# Designing a minibinder against a DUF6017 domain-containing protein

The target is a DUF6017 domain-containing protein from Bacillota.

Target sequence: MSLTEMESYRDLILENIEYDHLCREFTSCRENLDEIVELMVETVCAKRKTTRITGSDFPHEVVRSRFLKLDSSHIEFVMECLHNNTTQVRNMKQYLLTVLFNAPTTMSNHYTAQVNHDLYGEAAR

Starting binder sequence: DAERRARIFRYASALLKNLYKAADRVFEQALAAAGGDAAEDAEIYRKHEQLMGRYFRDFLAIVQNN

Here is the predicted structure of the unmutated complex.
């Protein structure tokens, strides 16, 4: 992969997640945000057939495609997960890869379950 | 400490945004399942408005208490 191609992927990722907005939103934890961005760029630009996500191997193109579709809401969700669990993390890189890879599904399921509980569960009282 | 409050405000805002998005999706699915029945539609709309109001009050509580 050429340097020009790597720069193009970096620019695309920064645009997709609205990095400038996230920087203003996460001023006090900027290092965590930049760690996530660096990991995303590294993953998207990697030249390999498979990528391991927490004990499972996935076709690398699946991982690349999913990371390229992440937006600012997904990154906000991941930042919240990191904030809530930083004291229990043993392998930060593998933790972030897992949370990023699953964020679209996990986030959707999490908030939908909360809404259904609030609407039709005990919270309705 | 203004910086801590600003961070809390940003996190609370993101939470509210995501809850509103999920609520709208649940609401749309409930309306589709109701099949156009006027009484069911009215109840779904009322519950949706109650929920949105509750989430906004929860947001204010987070921001005002931190």
């Amino acid at each position: 992969m050429s340097l020009t191609e790597m720069e193009s992927y970096r620019d695309l990722i920064l645009e997709n997640i609205e990095y400038d907005h996230l920087c203003r939103e996460f001023t006090s934890c900027r290092e965590n945000l930049d760690e996530i961005v660096e990991l995303m760029v590294e993953t998207v630009c990697a030249k390999r057939k498979t990528t391991r996500i927490t004990g499972s191997d996935f076709p690398h193109e699946v991982v690349r495609s999913r990371f390229l579709k992440l937006d600012s809401s997904h990154i906000e969700f991941v930042m919240e997960c990191l904030h809530n669990n930083t004291t229990q993390v043993r392998n930060m890189k593998q933790y972030l890869l897992t949370v990023l890879f699953n964020a679209p599904t996990t986030m959707s399921n999490h908030y939908t379950a909360q809404v259904n509980h609030d609407l039709y569960g005990e919270a309705a009282r | 400490d203004a910086e801590r409050r600003a961070r809390i405000f940003r996190y609370a805002s993101a939470l509210l945004k995501n809850l509103y998005k999920a609520a709208d999706r649940v609401f749309e699915q409930a309306l589709a399942a109701a099949g156009g029945d006027a009484a069911e539609d009215a109840e779904i709309y009322r519950k949706h408005e109650q929920l949105m109001g509750r989430y906004f009050r929860d947001f204010l509580a987070i921001v005002q208490n931190n």

All structures and binding effects described here are computed predictions, not measurements.

## Step 1

What does Leu51Tyr, in the binder's second helix, do to the starting design?

Result: It is predicted to be deleterious. Leu51 rests against target Asp118 and Leu119, whereas the tyrosine variant cannot be placed reliably on the target. The ring may be too bulky here. The starting design remains the template, the best design so far on which each step builds.

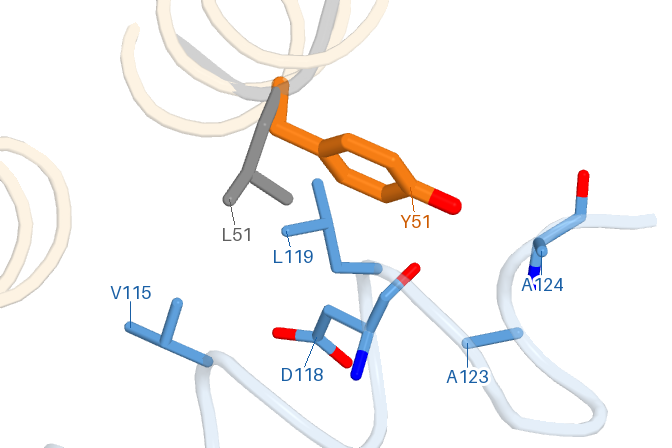
Leu51Tyr overlaid on the template's pose near target Val115, Asp118 and Leu119, with the old side chain gray, the new one orange and target residues blue. Dashes in these pictures mark polar contacts in a single prediction; the discussion ignores those that don't recur across predictions.

## Step 2

How does Ala6Glu, in the binder's first helix, affect the complex?

Result: It is predicted to stabilize the complex. Alanine has no consistent partner, but the longer, negatively charged glutamate forms a salt bridge with target Arg24, a plausible source of the gain. Binder Arg10 also settles against target His21. Glu6 joins the template.

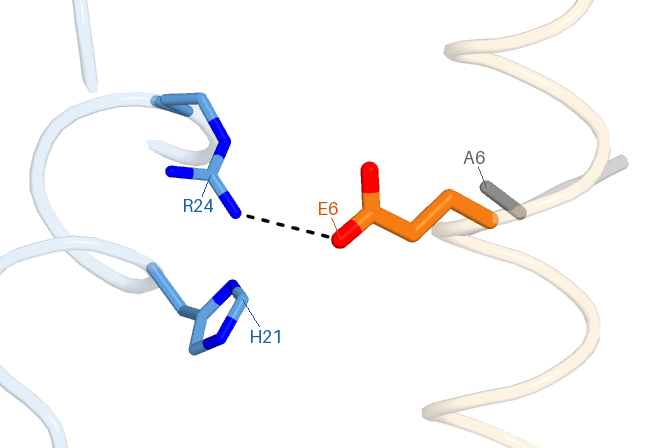
Ala6Glu near target His21 and Arg24, with the old binder overlaid on the new pose.

## Step 3

What follows from Tyr11Arg + Leu51Ile, one substitution in each helix?

Result: The pair is predicted to improve binding and is carried forward. Neither residue at position 11 holds a steady contact. Ile51 lies against target Asp118 and Leu119, where the template's leucine reaches only Leu119. Isoleucine's branching may fit this surface better, though either substitution could be responsible.

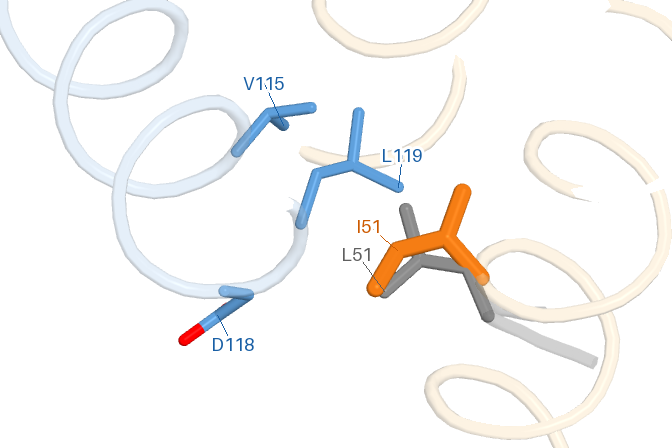
Leu51Ile beside target Val115, Asp118 and Leu119.

## Step 4

How does the binder fare with Leu15Val + Leu19Trp + Ala22Phe along its first helix?

Result: By the model, it is far less likely to bind. All three original residues pack around target Tyr111, and the variant has no dependable pose. Two new rings may crowd the tyrosine while the shorter valine withdraws from it, but these effects cannot be separated. The template stands.

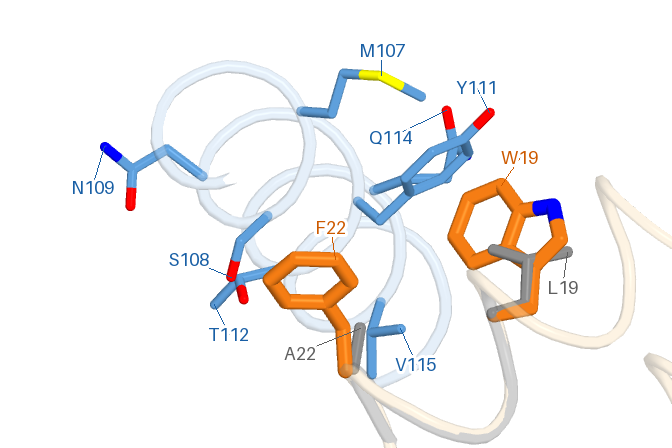
Leu19Trp + Ala22Phe overlaid on the template's pose near target Ser108, Tyr111, Gln114 and Val115.

## Step 5

What happens when Glu6Arg reverses a charge in the first helix?

Result: The reversal is predicted to impair binding, so Glu6 stays. In this template the glutamate only grazes target Arg24, and its replacement finds no lasting partner. Since glutamate also outperforms alanine, a negative charge near Arg24 probably helps even without close contact.

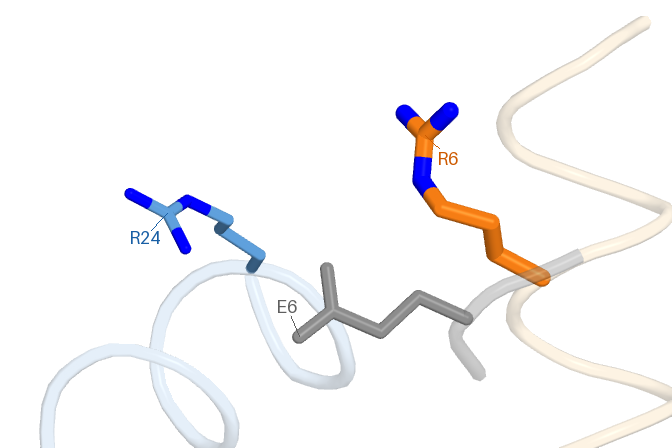
Glu6Arg near target Arg24.

## Step 6

What is the effect of Ala22Phe alone?

Result: It is predicted to destabilize the complex. Ala22, in the first helix, sits against target Tyr111. Phenylalanine keeps that contact and adds target Ser108, so the contacts alone do not explain the loss. A methyl group may simply let the helices fit together more comfortably. Ala22 is retained.

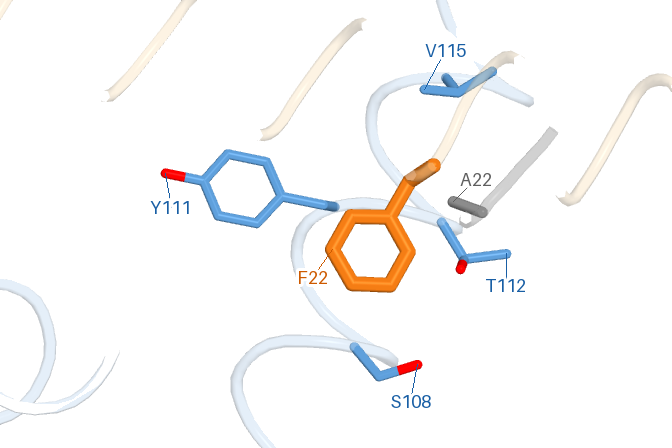
Ala22Phe among target Ser108, Tyr111, Thr112 and Val115.

## Step 7

How does Arg25Lys, in the first helix, compare with the template?

Result: The substitution is predicted to be neutral. Arg25 hydrogen-bonds to target Ser108, including its backbone, and to Thr112. Lysine bonds only to Ser108, which suggests that a long, positive donor reaching this serine is enough. The template keeps arginine.

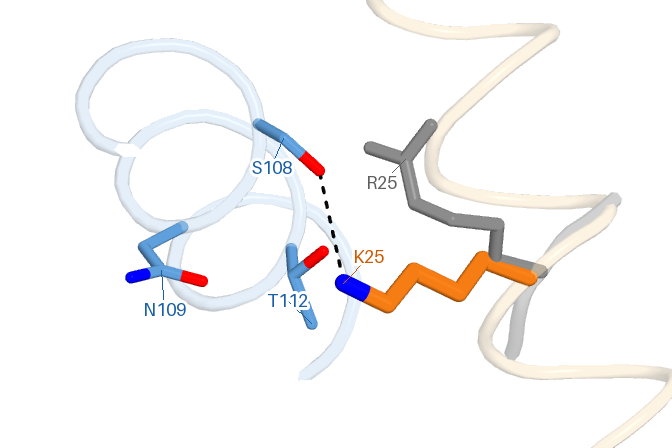
Arg25Lys beside target Ser108, Asn109 and Thr112.

## Step 8

What does the first-helix combination Arg10Leu + Ala14Thr + Leu15Phe do?

Result: It is predicted to be deleterious and is set aside. Leu10 keeps contact with target His21 and adds Arg24 and Glu25, but lacks arginine's salt bridge to target Glu18. Where Ala14 skims target Ser73, Thr14 packs against and hydrogen-bonds to target Glu76. Phe15 meets target Tyr111 more faintly than leucine does, and binder Arg11 gains a salt bridge to target Glu80. The losses at Glu18 and Tyr111 may outweigh these additions.

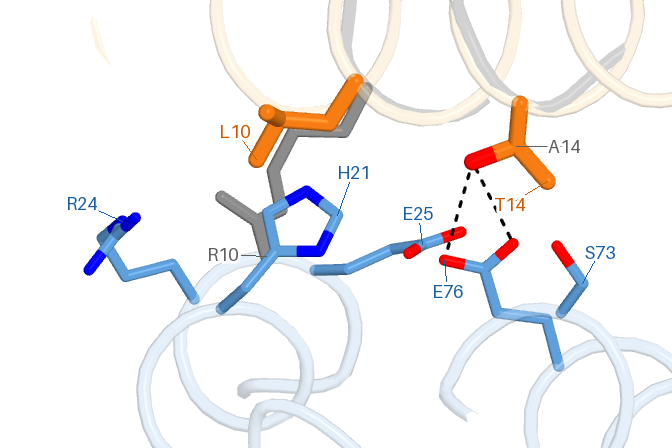
Arg10Leu + Ala14Thr near target His21, Arg24, Glu25 and Glu76, with the old binder overlaid on the new pose.

## Step 9

Does Arg7Ile, early in the first helix, change the prospects for binding?

Result: The model rates this variant more likely to bind, and it becomes the template. Arg7 has no stable contact, whereas Ile7 rests on target Glu25, as binder Arg11 now does too. A compact hydrophobic group probably suits the carbon portion of that glutamate's side chain.

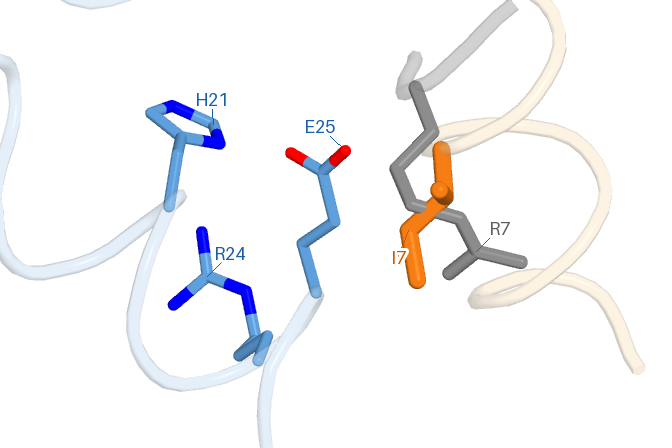
Arg7Ile beside target His21, Arg24 and Glu25.

## Step 10

How does the complex respond to Arg11Lys + Leu19Tyr + Val26Asp in the first helix?

Result: The set is predicted to destabilize it greatly and is not kept. In the template, Arg11 forms a salt bridge with target Glu25, Leu19 contacts target Tyr111, and Val26 covers target Val115. No reliable arrangement emerges for the variant. Putting charged aspartate against a hydrophobic valine could be costly, although the other substitutions may contribute.

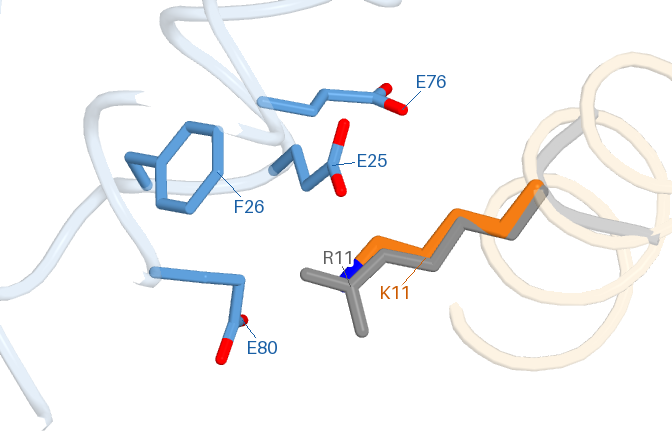
Arg11Lys overlaid on the template's pose near target Glu25, Glu76 and Glu80.

## Step 11

What comes of Ala22Tyr + Val26Ile + Asp41Ala, spanning both helices?

Result: Together they are predicted to impair binding, leaving the template unchanged. Tyr22 adds target Ser108 to the existing Tyr111 contact, and Ile26 adds target Thr112 to Val115. Position 41 has no steady partner either way. Binder Arg25 loses its hydrogen bond to Thr112, but step 7 suggests that loss is tolerable. Crowding at position 22, as proposed in step 6, seems a likelier cause.

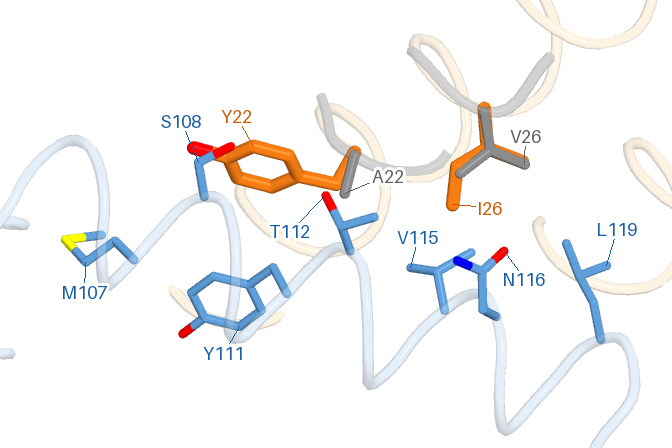
Ala22Tyr + Val26Ile among target Ser108, Tyr111, Thr112 and Val115.

## Step 12

What is the outcome of Leu15Met + Leu19Arg + Ala22Val in the first helix?

Result: This combination is predicted to be strongly deleterious and is dropped. The original residues all lean on target Tyr111. Met15 only brushes it, while Arg19 keeps the contact and hydrogen-bonds to target Gln114, and Val22 extends to target Thr112 and Val115. Binder Lys47 gains a hydrogen bond to the backbone of target Leu119, but binder Ala23 loses Val115. Extra bulk and charge around Tyr111 may spoil a close hydrophobic fit.

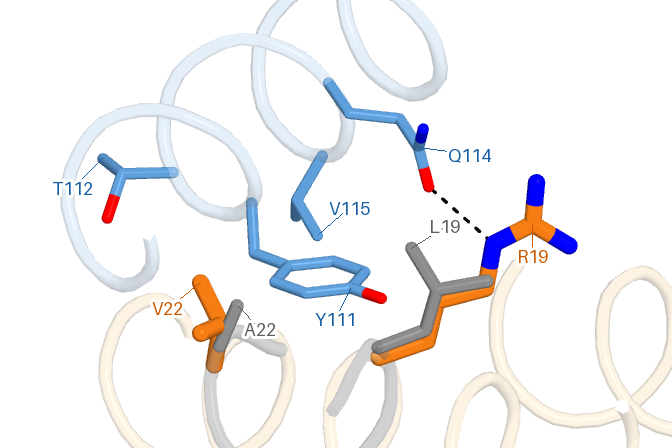
Leu19Arg + Ala22Val beside target Tyr111, Thr112, Gln114 and Val115.

## Step 13

How does the first-helix pair Arg10Val + Leu15Phe perform?

Result: Binding becomes much less likely, by the model, and the template is retained. Val10 still touches target His21 but cannot make arginine's salt bridges to target Glu18 and Glu76. Phe15, like leucine, contacts target Tyr111. The missing polar interactions are a plausible cause, though Leu15Phe is present both here and in step 8 and may share responsibility.

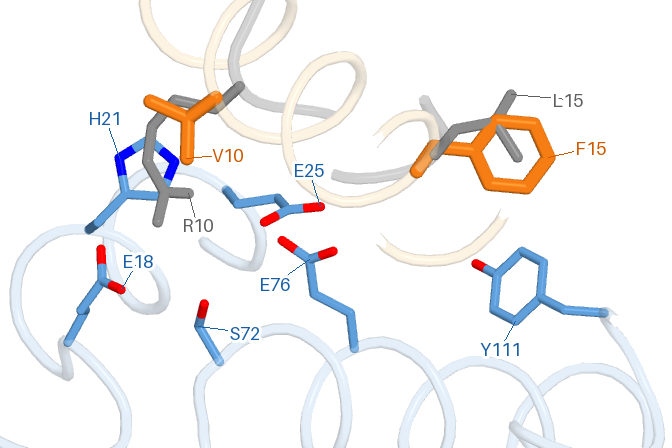
Arg10Val + Leu15Phe with target Glu18, His21, Glu76 and Tyr111.

## Step 14

What happens with Arg10His + Leu15Ile + Leu19Phe, also in the first helix?

Result: The set is predicted to be beneficial, and all three enter the template. His10 gives up arginine's salt bridges but hydrogen-bonds to target Glu18 and His21 while still packing against His21. Ile15 has only a glancing contact with target Tyr111, whereas Phe19 keeps leucine's contact there and adds target Gln114. Binder Ile7 gains His21, and binder Arg11 stops packing against target Glu25. A polar link at position 10 and broader packing at 19 may both help, but neither is tested alone.

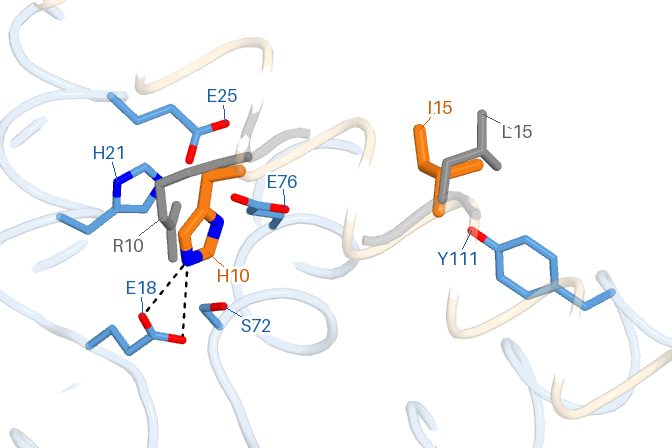
Arg10His + Leu15Ile with target Glu18, His21, Glu76 and Tyr111.

## Step 15

What does Asn18Glu do in the middle of the binder's first helix?

Result: It is predicted to destabilize the complex, so Asn18 stays. Glutamate preserves asparagine's contact with target Tyr111 and adds Met107, but brings a negative charge close to target Asp71. Binder Ala23 also loses target Val115. Repulsion between the acids may account for part of the decline.

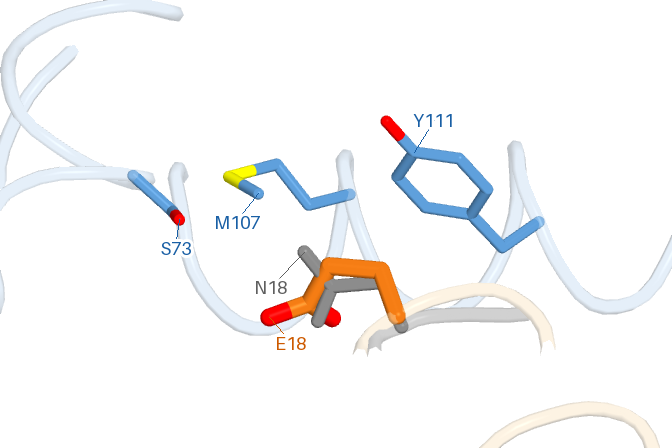
Asn18Glu near target Ser73, Met107 and Tyr111.

## Step 16

How does Asn18Ile fare at the same position?

Result: Isoleucine is also predicted to impair binding and is not adopted. It contacts target Tyr111 as asparagine does. Binder Val26 gains target Asn116, while binder Ala23 again loses target Val115. Both replacements for Asn18 may shift the helix, though the contacts offer no firm explanation.

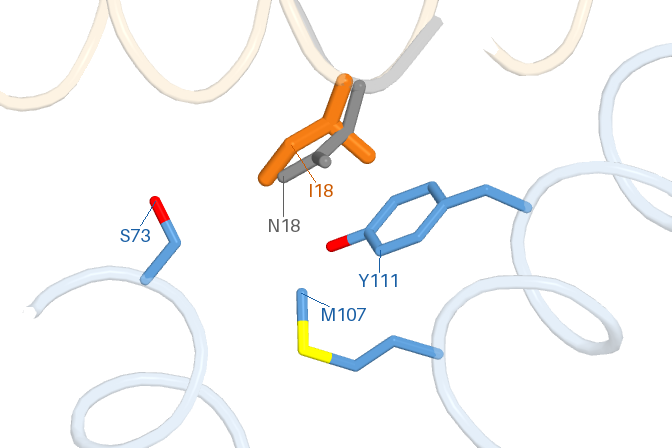
Asn18Ile near target Ser73, Met107 and Tyr111.

## Step 17

What is the effect of Arg25Leu + Val26His, farther along the first helix?

Result: The variant is less likely to bind, by the model, and the template stands. Leu25 loses arginine's hydrogen bonds to target Ser108 and Thr112 and finds no regular partner. His26 trades valine's contact with target Val115 for Leu119 and Tyr120, hydrogen-bonding to the latter. The new interactions apparently do not make up for those lost.

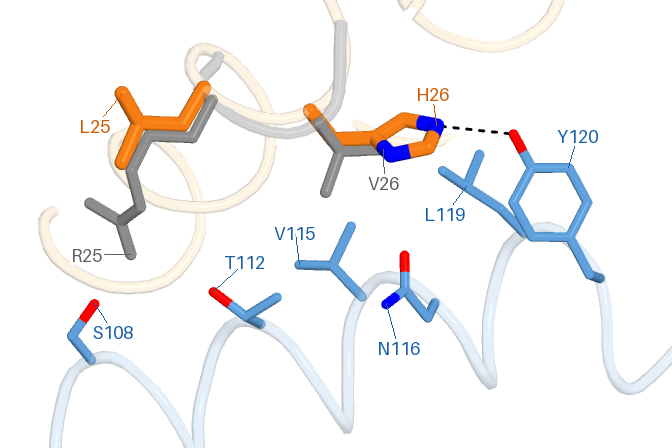
Arg25Leu + Val26His with target Ser108, Thr112, Val115, Leu119 and Tyr120.

## Step 18

How does Arg11Lys + Phe19Leu + Arg25Ser, in the first helix, compare with the template?

Result: It is predicted to be deleterious and is not carried forward. Lys11 keeps arginine's salt bridge to target Glu25 but not the one to Glu80. Leu19 touches target Tyr111 and Gln114, as phenylalanine does. Ser25, probably too short, loses the hydrogen bonds to target Ser108 and Thr112. Reduced polar reach may explain the result, although the smaller residue at 19 could also matter.

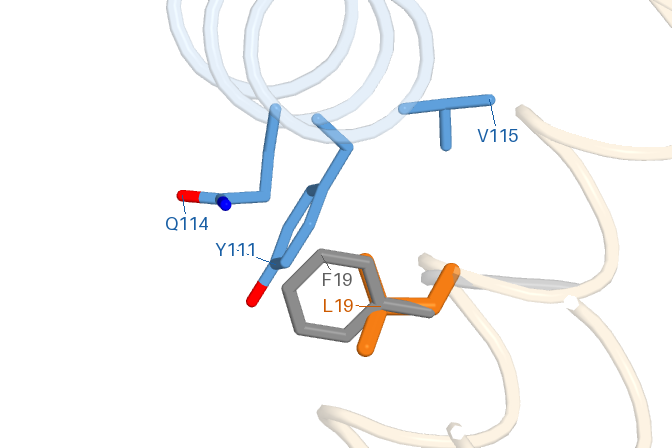
Phe19Leu beside target Tyr111, Gln114 and Val115.

## What this target wants from a binder

The best design overall is the template from step 14, carrying Ala6Glu + Arg7Ile + Arg10His + Tyr11Arg + Leu15Ile + Leu19Phe + Leu51Ile. By the model, it is far more likely to bind than the starting design, and its interface is predicted with confidence.

Final binder sequence: DAERREIIFHRASAILKNFYKAADRVFEQALAAAGGDAAEDAEIYRKHEQIMGRYFRDFLAIVQNN

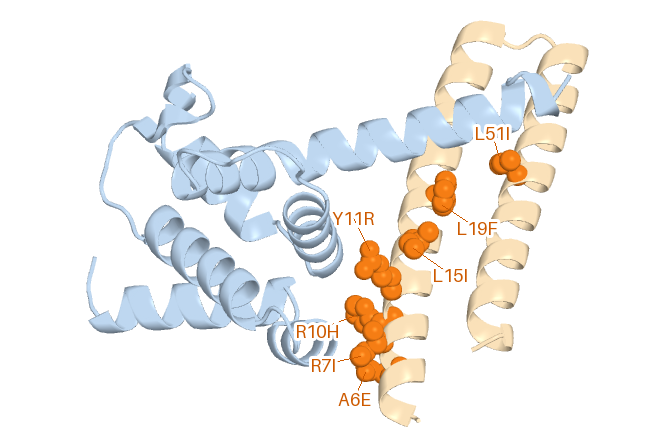
The whole final complex, with the target pale blue, the binder pale orange and side chains that differ from the start as orange spheres.

The predictions favor close packing around target Tyr111, Gln114 and Val115, supplied by binder Asn18, Phe19, Ala22, Ala23 and Val26. Single substitutions support asparagine at 18 and a small residue at 22. Evidence for an aliphatic residue at 15, phenylalanine at 19 and valine at 26 comes only from combinations.

Toward the binder's N-terminus, they favor matching the target's charged and polar groups. Binder Glu3 and Glu6 pair with target Arg24, His10 hydrogen-bonds to target Glu18 and His21, and Arg11 bridges to target Glu25 and Glu80, with hydrophobic Ile7 packed alongside. At binder position 25, a long donor, arginine or lysine, suits target Ser108.

In the second helix, aliphatic Ile51 covers target Asp118 and Leu119. Binder Arg54 and Tyr55 also engage Asp118, and Lys47 rests on target Tyr120, although these three are never varied.

The predictions disfavor tyrosine at binder position 51, phenylalanine at 22, arginine at 6, and glutamate or isoleucine at 18. Combinations that make position 10 nonpolar, remove the long donor at 25, or put a charge at 19 or 26 also fare worse, even when they add contacts.